# Variants of a Minibinder Against a DUF3168 Domain-Containing Protein

The target is a DUF3168 domain-containing protein from Bacillota.

Target sequence: MGNLLDNVKDYISENVKAENLTFGENLFINFYPDEPDLIVSVIDLGGYPPDLYAPTREKVVEIKFRTSTYEEGSVLGNEIMELFHSKENYHLGEIRVLHSYARTDVNYLYKDKNENEELVLELVFLIKK

Starting binder sequence: SPRDFDADNEDDFQEVLRVGARGLRDEGLELYDLEKLLMDYAREHGMDRASARRVSTRAIRFLRDNPEDVERILQ

Predicted complex (target, then binder):
């Protein structure tokens, strides 16, 4: 359970090609710093306790990110979404993911005060408890 | 009413939207200031973090796309 965000972050770092994402520089967990201009953060939005009789747990993860242009944000966001949307029966490290999907599209929020574009995507992971 | 806000309830969304609109008109906030404001408001009214994010995002995007509606929202 506690490693889901780490494994999502690692999977993003390993498989996203649109930007060079490096943990601690421009890729983070539960942390959205003001620098650098390019940032991706994997944020825990919580989940639901396991059903008493079900072997599974639902976790909600936000991908919050910022890029120099809307086009770059759209490409990056869609690439991340495609990694996880409508995927079944796979592993993120030692965690078995039964199903994962994007609950939202890549949503553009606003241009920030530094002229960067701010975007968000919500992912849901159904994992074995 | 002592009930928690519901992200799917349109009256509750309108309350969140009014808070955002007041932030812009009355507090001199920018769109990028609304995220914390609306998250805090939704959480204070009983929404979990995921629901609060969805409602806040919906409100921010509406106000971004309809700046002329701020006065109408506030009556």
């Amino acid at each position: 359970m506690g490693n889901l965000l780490d494994n999502v972050k690692d999977y993003i770092s390993e498989n996203v090609k649109a930007e060079n994402l490096t943990f601690g520089e421009n890729l983070f967990i539960n942390f959205y710093p003001d620098e650098p201009d390019l940032i991706v953060s994997v944020i825990d939005l919580g989940g639901y306790p396991p059903d008493l009789y079900a072997p599974t747990r639902e976790k909600v993860v936000e991908i919050k990110f910022r890029t120099s242009t809307y086009e770059e944000g759209s490409v990056l966001g869609n690439e991340i979404m495609e990694l996880f949307h409508s995927k079944e029966n796979y592993h993120l490290g030692e965690i078995r993911v039964l199903h994962s999907y994007a609950r939202t599209d890549v949503n553009y929020l606003y241009k920030d005060k530094n002229e960067n574009e701010e975007l968000v995507l919500e992912l849901v992971f159904l994992i074995k408890k | 009413s002592p009930r928690d806000f519901d992200a799917d309830n349109e009256d509750d969304f309108q309350e969140v939207l009014r808070v955002g609109a007041r932030g812009l008109r009355d507090e001199g906030l920018e769109l990028y200031d609304l995220e914390k404001l609306l998250m805090d408001y939704a959480r204070e009214h009983g929404m979990d973090r995921a629901s609060a994010r969805r409602v806040s995002t919906r409100a921010i995007r509406f106000l971004r796309d309809n700046p002329e509606d701020v006065e109408r929202i506030l009556q």

All structures and outcomes here come from computational prediction, with nothing measured in the laboratory.

## 1. Valine at 49, lysine at 54

The first variant puts valine in place of the binder's Arg49 and lysine in place of Arg54, both on helix 3. Arg49 forms a salt bridge and a backbone hydrogen bond with target Asp44 and rests against Leu45, while Arg54 pairs with target Glu122.

The variant ranks lower than the starting design and yields no reliable pose. Valine cannot supply arginine's polar bonds, a plausible cost, though either mutation could be responsible.

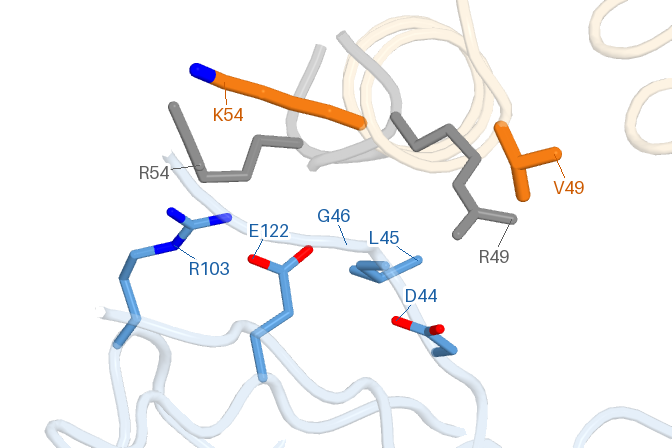
Valine in place of Arg49 and lysine in place of Arg54 near target Asp44 and Glu122, with old side chains gray, new ones orange and target residues blue. The close-ups each come from a single predicted structure, whose polar contacts are dashed; some don't hold up in repeat predictions, and the text doesn't count them.

## 2. Tyrosine at 35

Tyrosine goes in place of Glu35, a helix 2 residue that forms a salt bridge with target Lys64 and a hydrogen bond with target Tyr110.

Predicted affinity is far lower, and the binder's placement becomes uncertain. A neutral ring probably leaves the lysine without its charge partner.

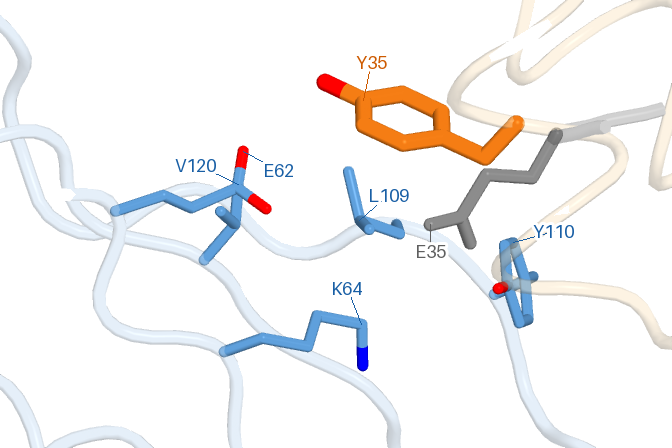
Tyrosine in place of Glu35, near target Lys64 and Tyr110.

## 3. Tryptophan at 32, histidine at 54

This variant has tryptophan in place of Tyr32 and histidine in place of Arg54. Tyr32, on helix 2, lies against target Tyr110, Asp112 and Lys113. Arg54 pairs with target Glu122 but sits near the target's like-charged Arg103.

The calculation strongly favors the pair, making this the best design so far. Trp32 keeps the same neighbors, and His54 hydrogen-bonds to target Glu122. The larger ring may bury more surface, and histidine may ease repulsion, but their contributions cannot be separated.

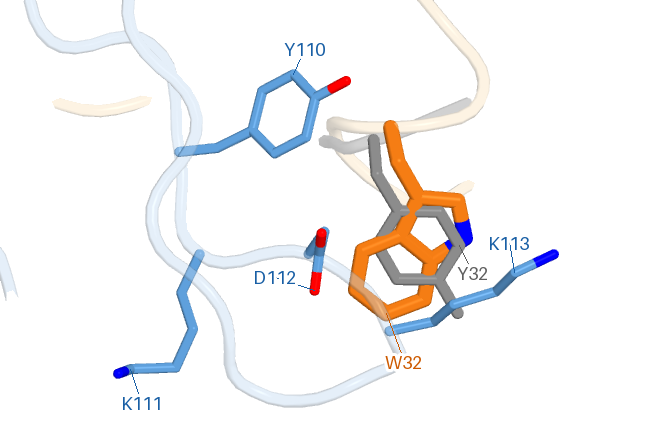
Tryptophan in place of Tyr32, beside target Tyr110, Asp112 and Lys113.

## 4. Isoleucine at 31, histidine at 32

Helix 2 receives isoleucine in place of Leu31 and histidine in place of Trp32. Both old residues touch target Tyr110, and Trp32 also reaches target Asp112 and Lys113.

The variant is predicted to bind more weakly than the best design so far. Both new residues touch only Tyr110, suggesting that histidine is too small to span the patch, although isoleucine may contribute.

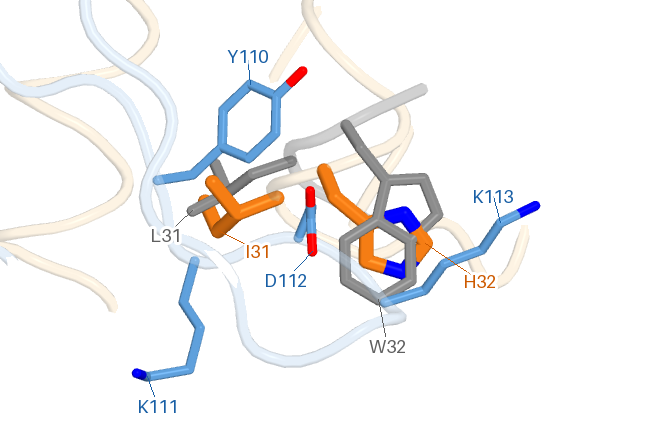
Isoleucine in place of Leu31 and histidine in place of Trp32, near target Tyr110 through Lys113.

## 5. Glutamine at 35, histidine at 49

Here glutamine stands in place of Glu35 and histidine in place of Arg49. Glu35 engages target Lys64 and Tyr110, while Arg49 contacts the target's Leu45 and Asp44 backbone.

This combination ranks far lower, with no dependable model of the complex. Glutamine keeps glutamate's shape without its charge, and histidine lacks arginine's reach. Either loss could matter.

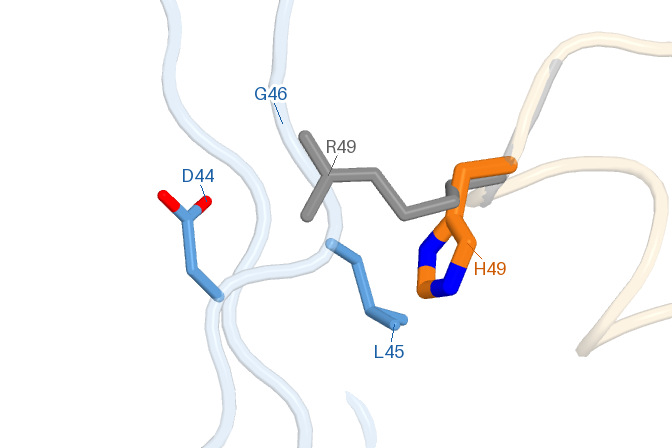
Histidine in place of Arg49, near target Asp44 and Leu45.

## 6. Methionine at 48, tryptophan at 64

The mutations are methionine in place of Asp48, a loop residue that grazes target Tyr48, and tryptophan in place of Arg64. From helix 3, Arg64 hydrogen-bonds to the backbone of target Tyr108 and Leu109.

Binding is predicted to be much weaker, and the pose is unresolved. Tryptophan probably cannot reproduce those backbone bonds, but the loop mutation may also cost something.

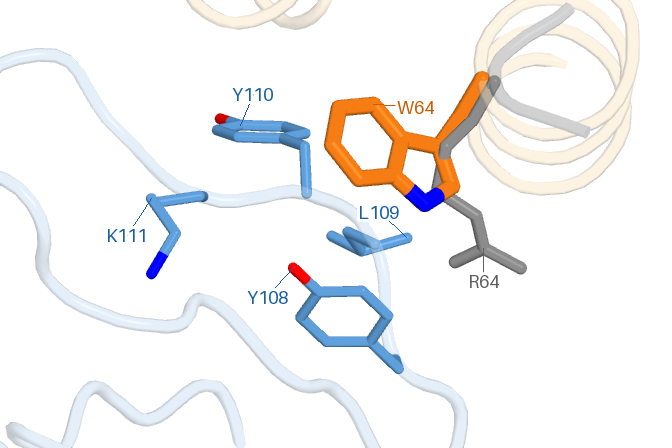
Tryptophan in place of Arg64, near target Tyr108 and Leu109.

## 7. Isoleucine at 57

Isoleucine goes in place of Thr57, which sits on helix 3 against target Leu109.

The variant ranks higher and is carried forward. Ile57 touches both Leu109 and Val120 of the target, and this nonpolar patch likely suits a larger hydrocarbon better than threonine's hydroxyl. Nearby, Arg61 regains a hydrogen bond to target Asn107, while His54 loses its bond to target Glu122.

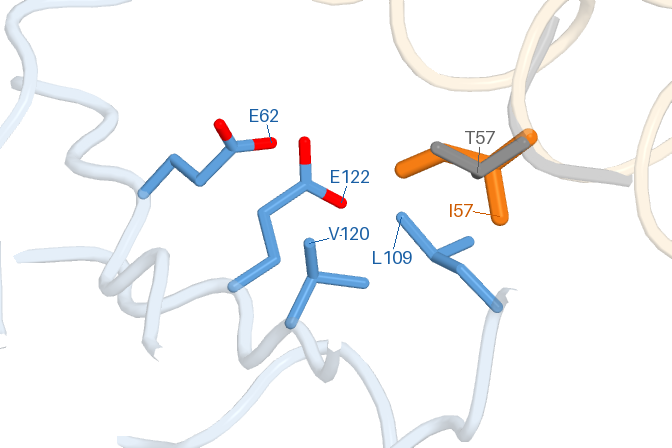
Isoleucine in place of Thr57, beside target Leu109 and Val120.

## 8. Arginine at 31, leucine at 64

This variant carries arginine in place of Leu31, which leans on target Tyr110, and leucine in place of Arg64, which bonds to the target backbone at Tyr108 and Leu109.

It is heavily disfavored by the calculation, and no trustworthy pose emerges. Charge enters a nonpolar contact while hydrogen-bond donors leave a polar one, so both mutations may do harm.

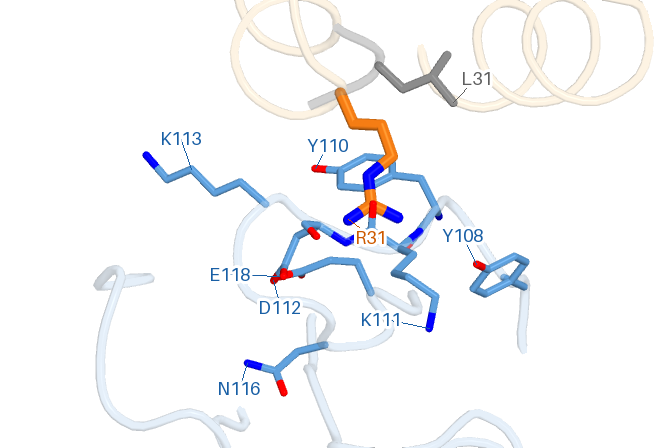
Arginine in place of Leu31, overlaid on the earlier design's pose near target Tyr110 and Lys113.

## 9. Tyrosine at 49

Tyrosine is tried in place of Arg49, the partner of target Asp44 and Leu45.

Predicted affinity falls sharply. Tyr49 still touches Leu45 but makes neither polar bond to Asp44, and binder Ala50 loses its contacts with target Leu45 and Val60. This single mutation suggests that packing alone cannot replace arginine's charge and hydrogen bonding.

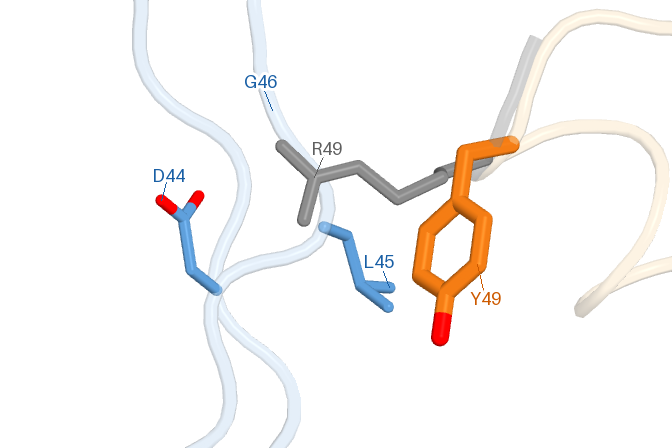
Tyrosine in place of Arg49, near target Asp44 and Leu45.

## 10. Isoleucine at 35, phenylalanine at 64

The binder takes isoleucine in place of Glu35 and phenylalanine in place of Arg64. The glutamate bonds to target Lys64 and Tyr110, and the arginine to the backbone of target Tyr108 and Leu109.

The result ranks far lower and cannot be placed reliably on the target. Neither new side chain can form those polar bonds, which probably explains the drop.

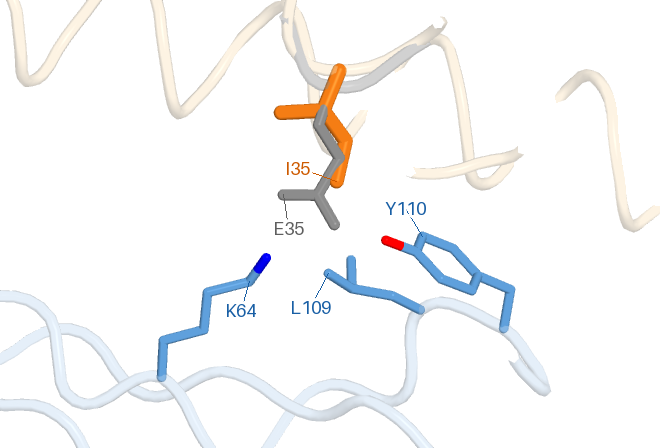
Isoleucine in place of Glu35, overlaid on the earlier design's pose near target Lys64 and Tyr110.

## 11. Leucine at 50

Leucine goes in place of Ala50, a helix 3 residue that touches target Val60 and shares a backbone hydrogen bond with target Leu45.

Weaker binding is predicted. Leu50 contacts both residues, but the backbone bond disappears and Ile57 no longer reaches target Val120. The extra bulk may hold the helix away from the target's strands.

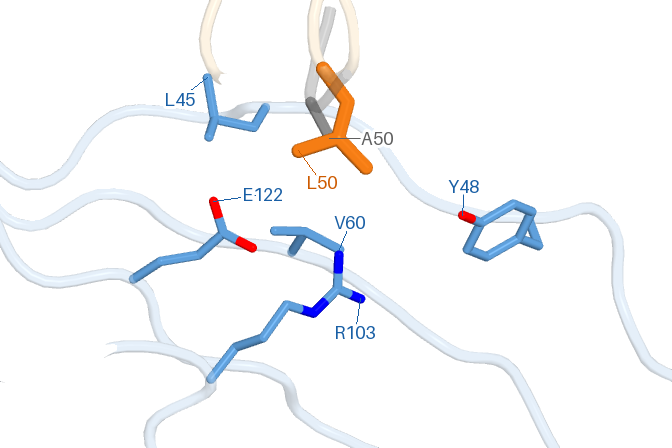
Leucine in place of Ala50, beside target Leu45 and Val60.

## 12. Methionine at 49, tryptophan at 57

This variant puts methionine in place of Arg49, which engages target Asp44 and Leu45, and tryptophan in place of Ile57, which covers target Leu109 and Val120.

The calculation disfavors it. Trp57 adds contacts with target Glu62 and Thr104, but Met49 keeps only Leu45, and binder Ala50 loses its hold on the target. The added packing apparently fails to offset the lost interactions.

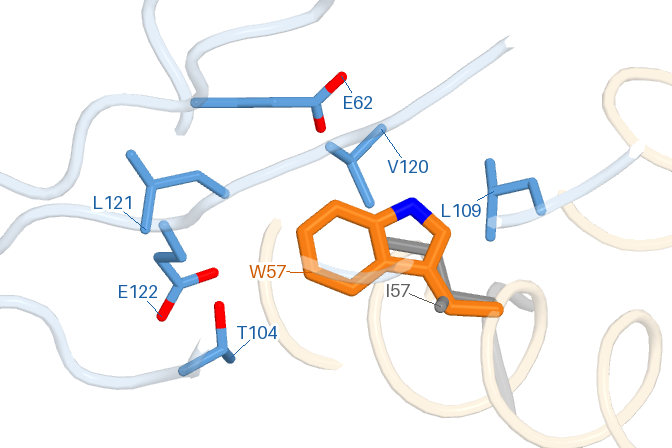
Tryptophan in place of Ile57, among target Glu62, Thr104, Leu109 and Val120.

## 13. Valine at 35

Valine stands in place of Glu35, the partner of target Lys64 and Tyr110.

The variant is predicted to bind far more weakly, and its pose is uncertain. A small side chain and the large tyrosine both fare badly, pointing to the missing carboxylate as the likely cause.

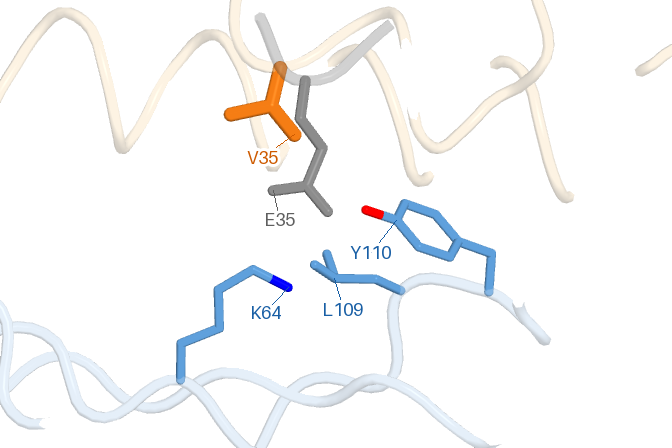
Valine in place of Glu35, near target Lys64 and Tyr110.

## 14. Asparagine at 49, lysine at 60

Helix 3 receives asparagine in place of Arg49 and lysine in place of Ile60. Arg49 bonds to target Asp44, while Ile60 only brushes target Leu109 and Tyr110.

Predicted affinity is much lower, with no clear binding geometry. Short, neutral asparagine cannot form the salt bridge, and lysine may sit poorly beside nonpolar groups.

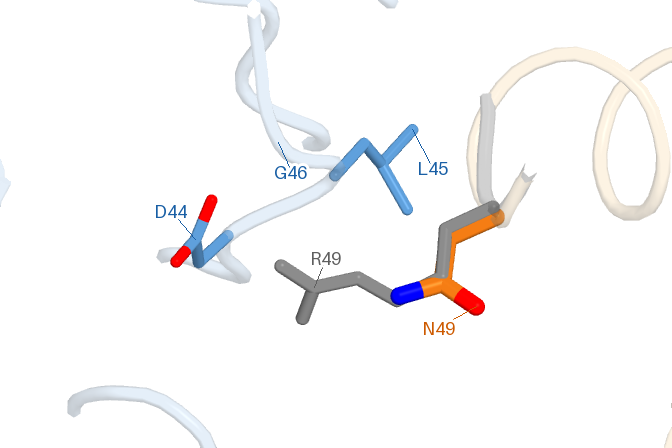
Asparagine in place of Arg49, overlaid on the earlier design's pose near target Asp44 and Leu45.

## 15. Arginine at 54, histidine at 66

The mutations are arginine in place of His54, now in only faint contact with target Glu122, and histidine in place of Asn66, a loop residue with no consistent target contact.

Tighter binding is predicted, and both are carried forward. Arg54 restores the salt bridge to Glu122 and lies against target Arg103 despite their like charges, while His66 finds no stable partner. The salt bridge is a plausible cause, though neither mutation is tested alone.

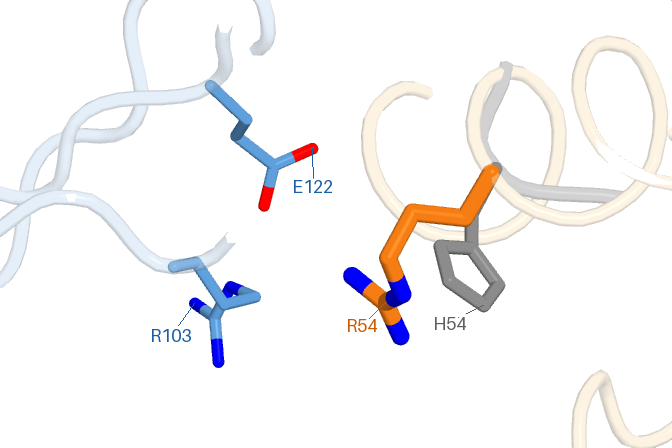
Arginine in place of His54, beside target Arg103 and Glu122.

## 16. Valine at 59, lysine at 61

On helix 3, valine goes in place of Ala59 and lysine in place of Arg61. Ala59 has no lasting target contact, whereas Arg61 hydrogen-bonds to the target's Asn107 and Tyr108 backbone.

The variant ranks about level with the best design so far and is not adopted. Lys61 keeps only the Asn107 bond, and Val59 remains unengaged. Position 61 seems to tolerate either positive side chain.

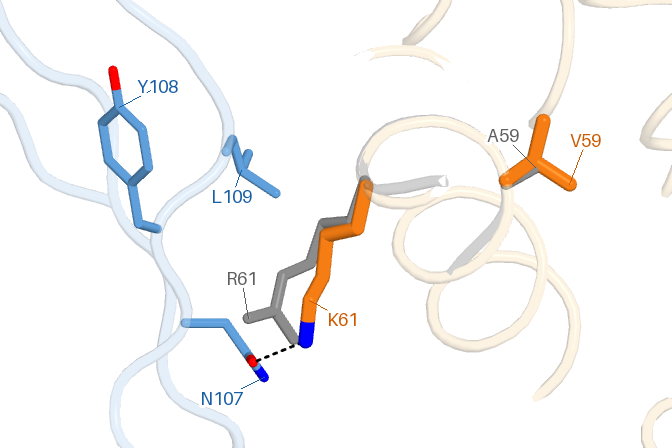
Valine in place of Ala59 and lysine in place of Arg61, with target Asn107 and Tyr108.

## 17. Tryptophan at 60

Tryptophan is tried in place of Ile60, which now rests on target Tyr110.

The calculation strongly disfavors this mutation. Trp60 contacts target Leu109 instead, Glu35 loses its packing against Tyr110, and Arg61 loses its bond to the target's Tyr108 backbone. The bulky ring probably crowds its neighbors.

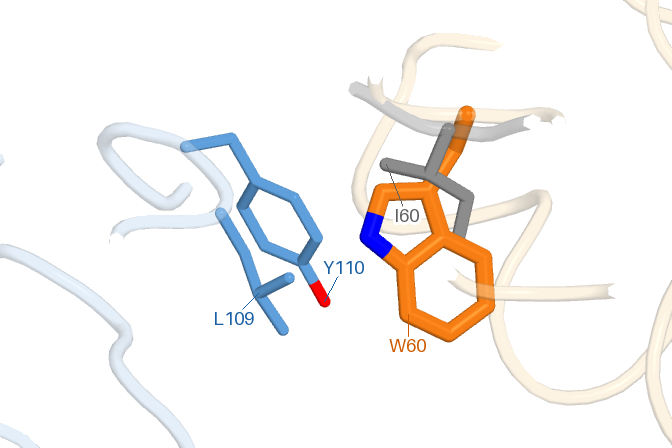
Tryptophan in place of Ile60, near target Leu109 and Tyr110.

## 18. Tyrosine at 53, methionine at 57

This variant has tyrosine in place of Arg53 and methionine in place of Ile57. Arg53, on helix 3, lies against target Leu45 and forms a salt bridge with target Glu62. Ile57 covers target Leu109 and Val120.

It ranks far lower, and the binder shifts on the target. Tyr53 trades the salt bridge for a hydrogen bond, Met57 misses Val120, and Glu35 lets go of target Tyr110. New contacts with target Asn30, Ile43 and Lys111 apparently do not compensate.

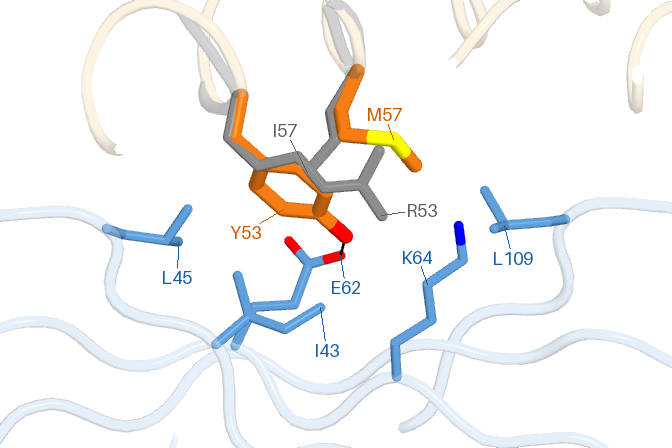
Tyrosine in place of Arg53 and methionine in place of Ile57 near target Leu45, Glu62 and Leu109, with the old binder overlaid on the new pose.

## 19. Lysine at 53

Lysine goes in place of Arg53, the partner of target Leu45 and Glu62.

Predicted affinity is far lower. Lys53 keeps the same contacts, salt bridge included, so these do not explain the result. The effect may be indirect, since binder Glu35 loses target Tyr110 and ends up near the like-charged Glu62.

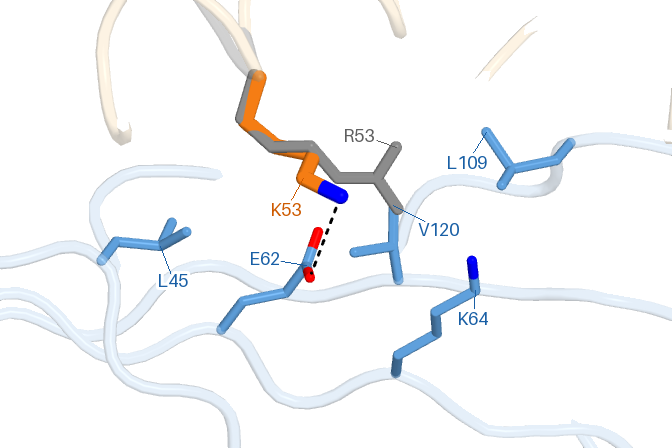
Lysine in place of Arg53, near target Leu45, Glu62 and Lys64.

## What the target wants from a binder

The best design overall is variant 15, which ranks far higher than the start. It carries tryptophan in place of Tyr32, isoleucine in place of Thr57 and histidine in place of Asn66, with position 54 back to arginine.

Final binder sequence: SPRDFDADNEDDFQEVLRVGARGLRDEGLELWDLEKLLMDYAREHGMDRASARRVSIRAIRFLRDHPEDVERILQ

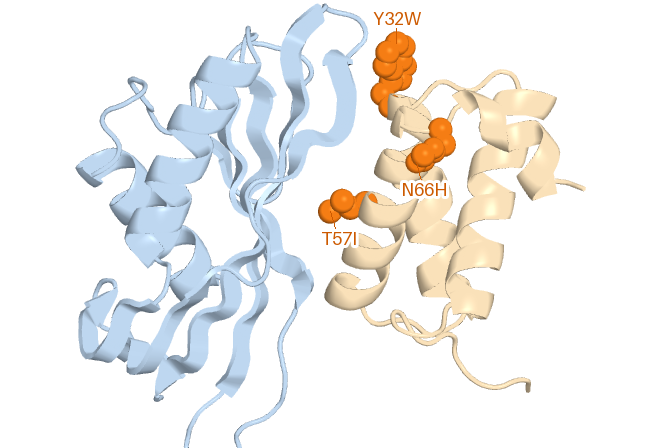
The final complex, with the target pale blue, the binder pale orange and side chains that differ from the start as orange spheres.

The predictions favor charged side chains matched to partners on the target's strands. Binder Glu35 pairs with target Lys64, and binder arginines at 49, 53 and 54 pair with target Asp44, Glu62 and Glu122, respectively. Single mutations give the clearest support for Glu35, Arg49 and Arg53. Binder Arg64 also seems worth keeping for its bonds to the target backbone, although it is never changed alone, while position 61 appears to accept lysine.

Among these polar anchors, the calculation favors closely fitted nonpolar groups: Leu31, Ile60 and a large aromatic ring at 32 around target Tyr110, and isoleucine at 57 over target Leu109 and Val120. It disfavors neutral replacements at 35 or 49, even the conservative lysine at 53, and added bulk at 50 or 60.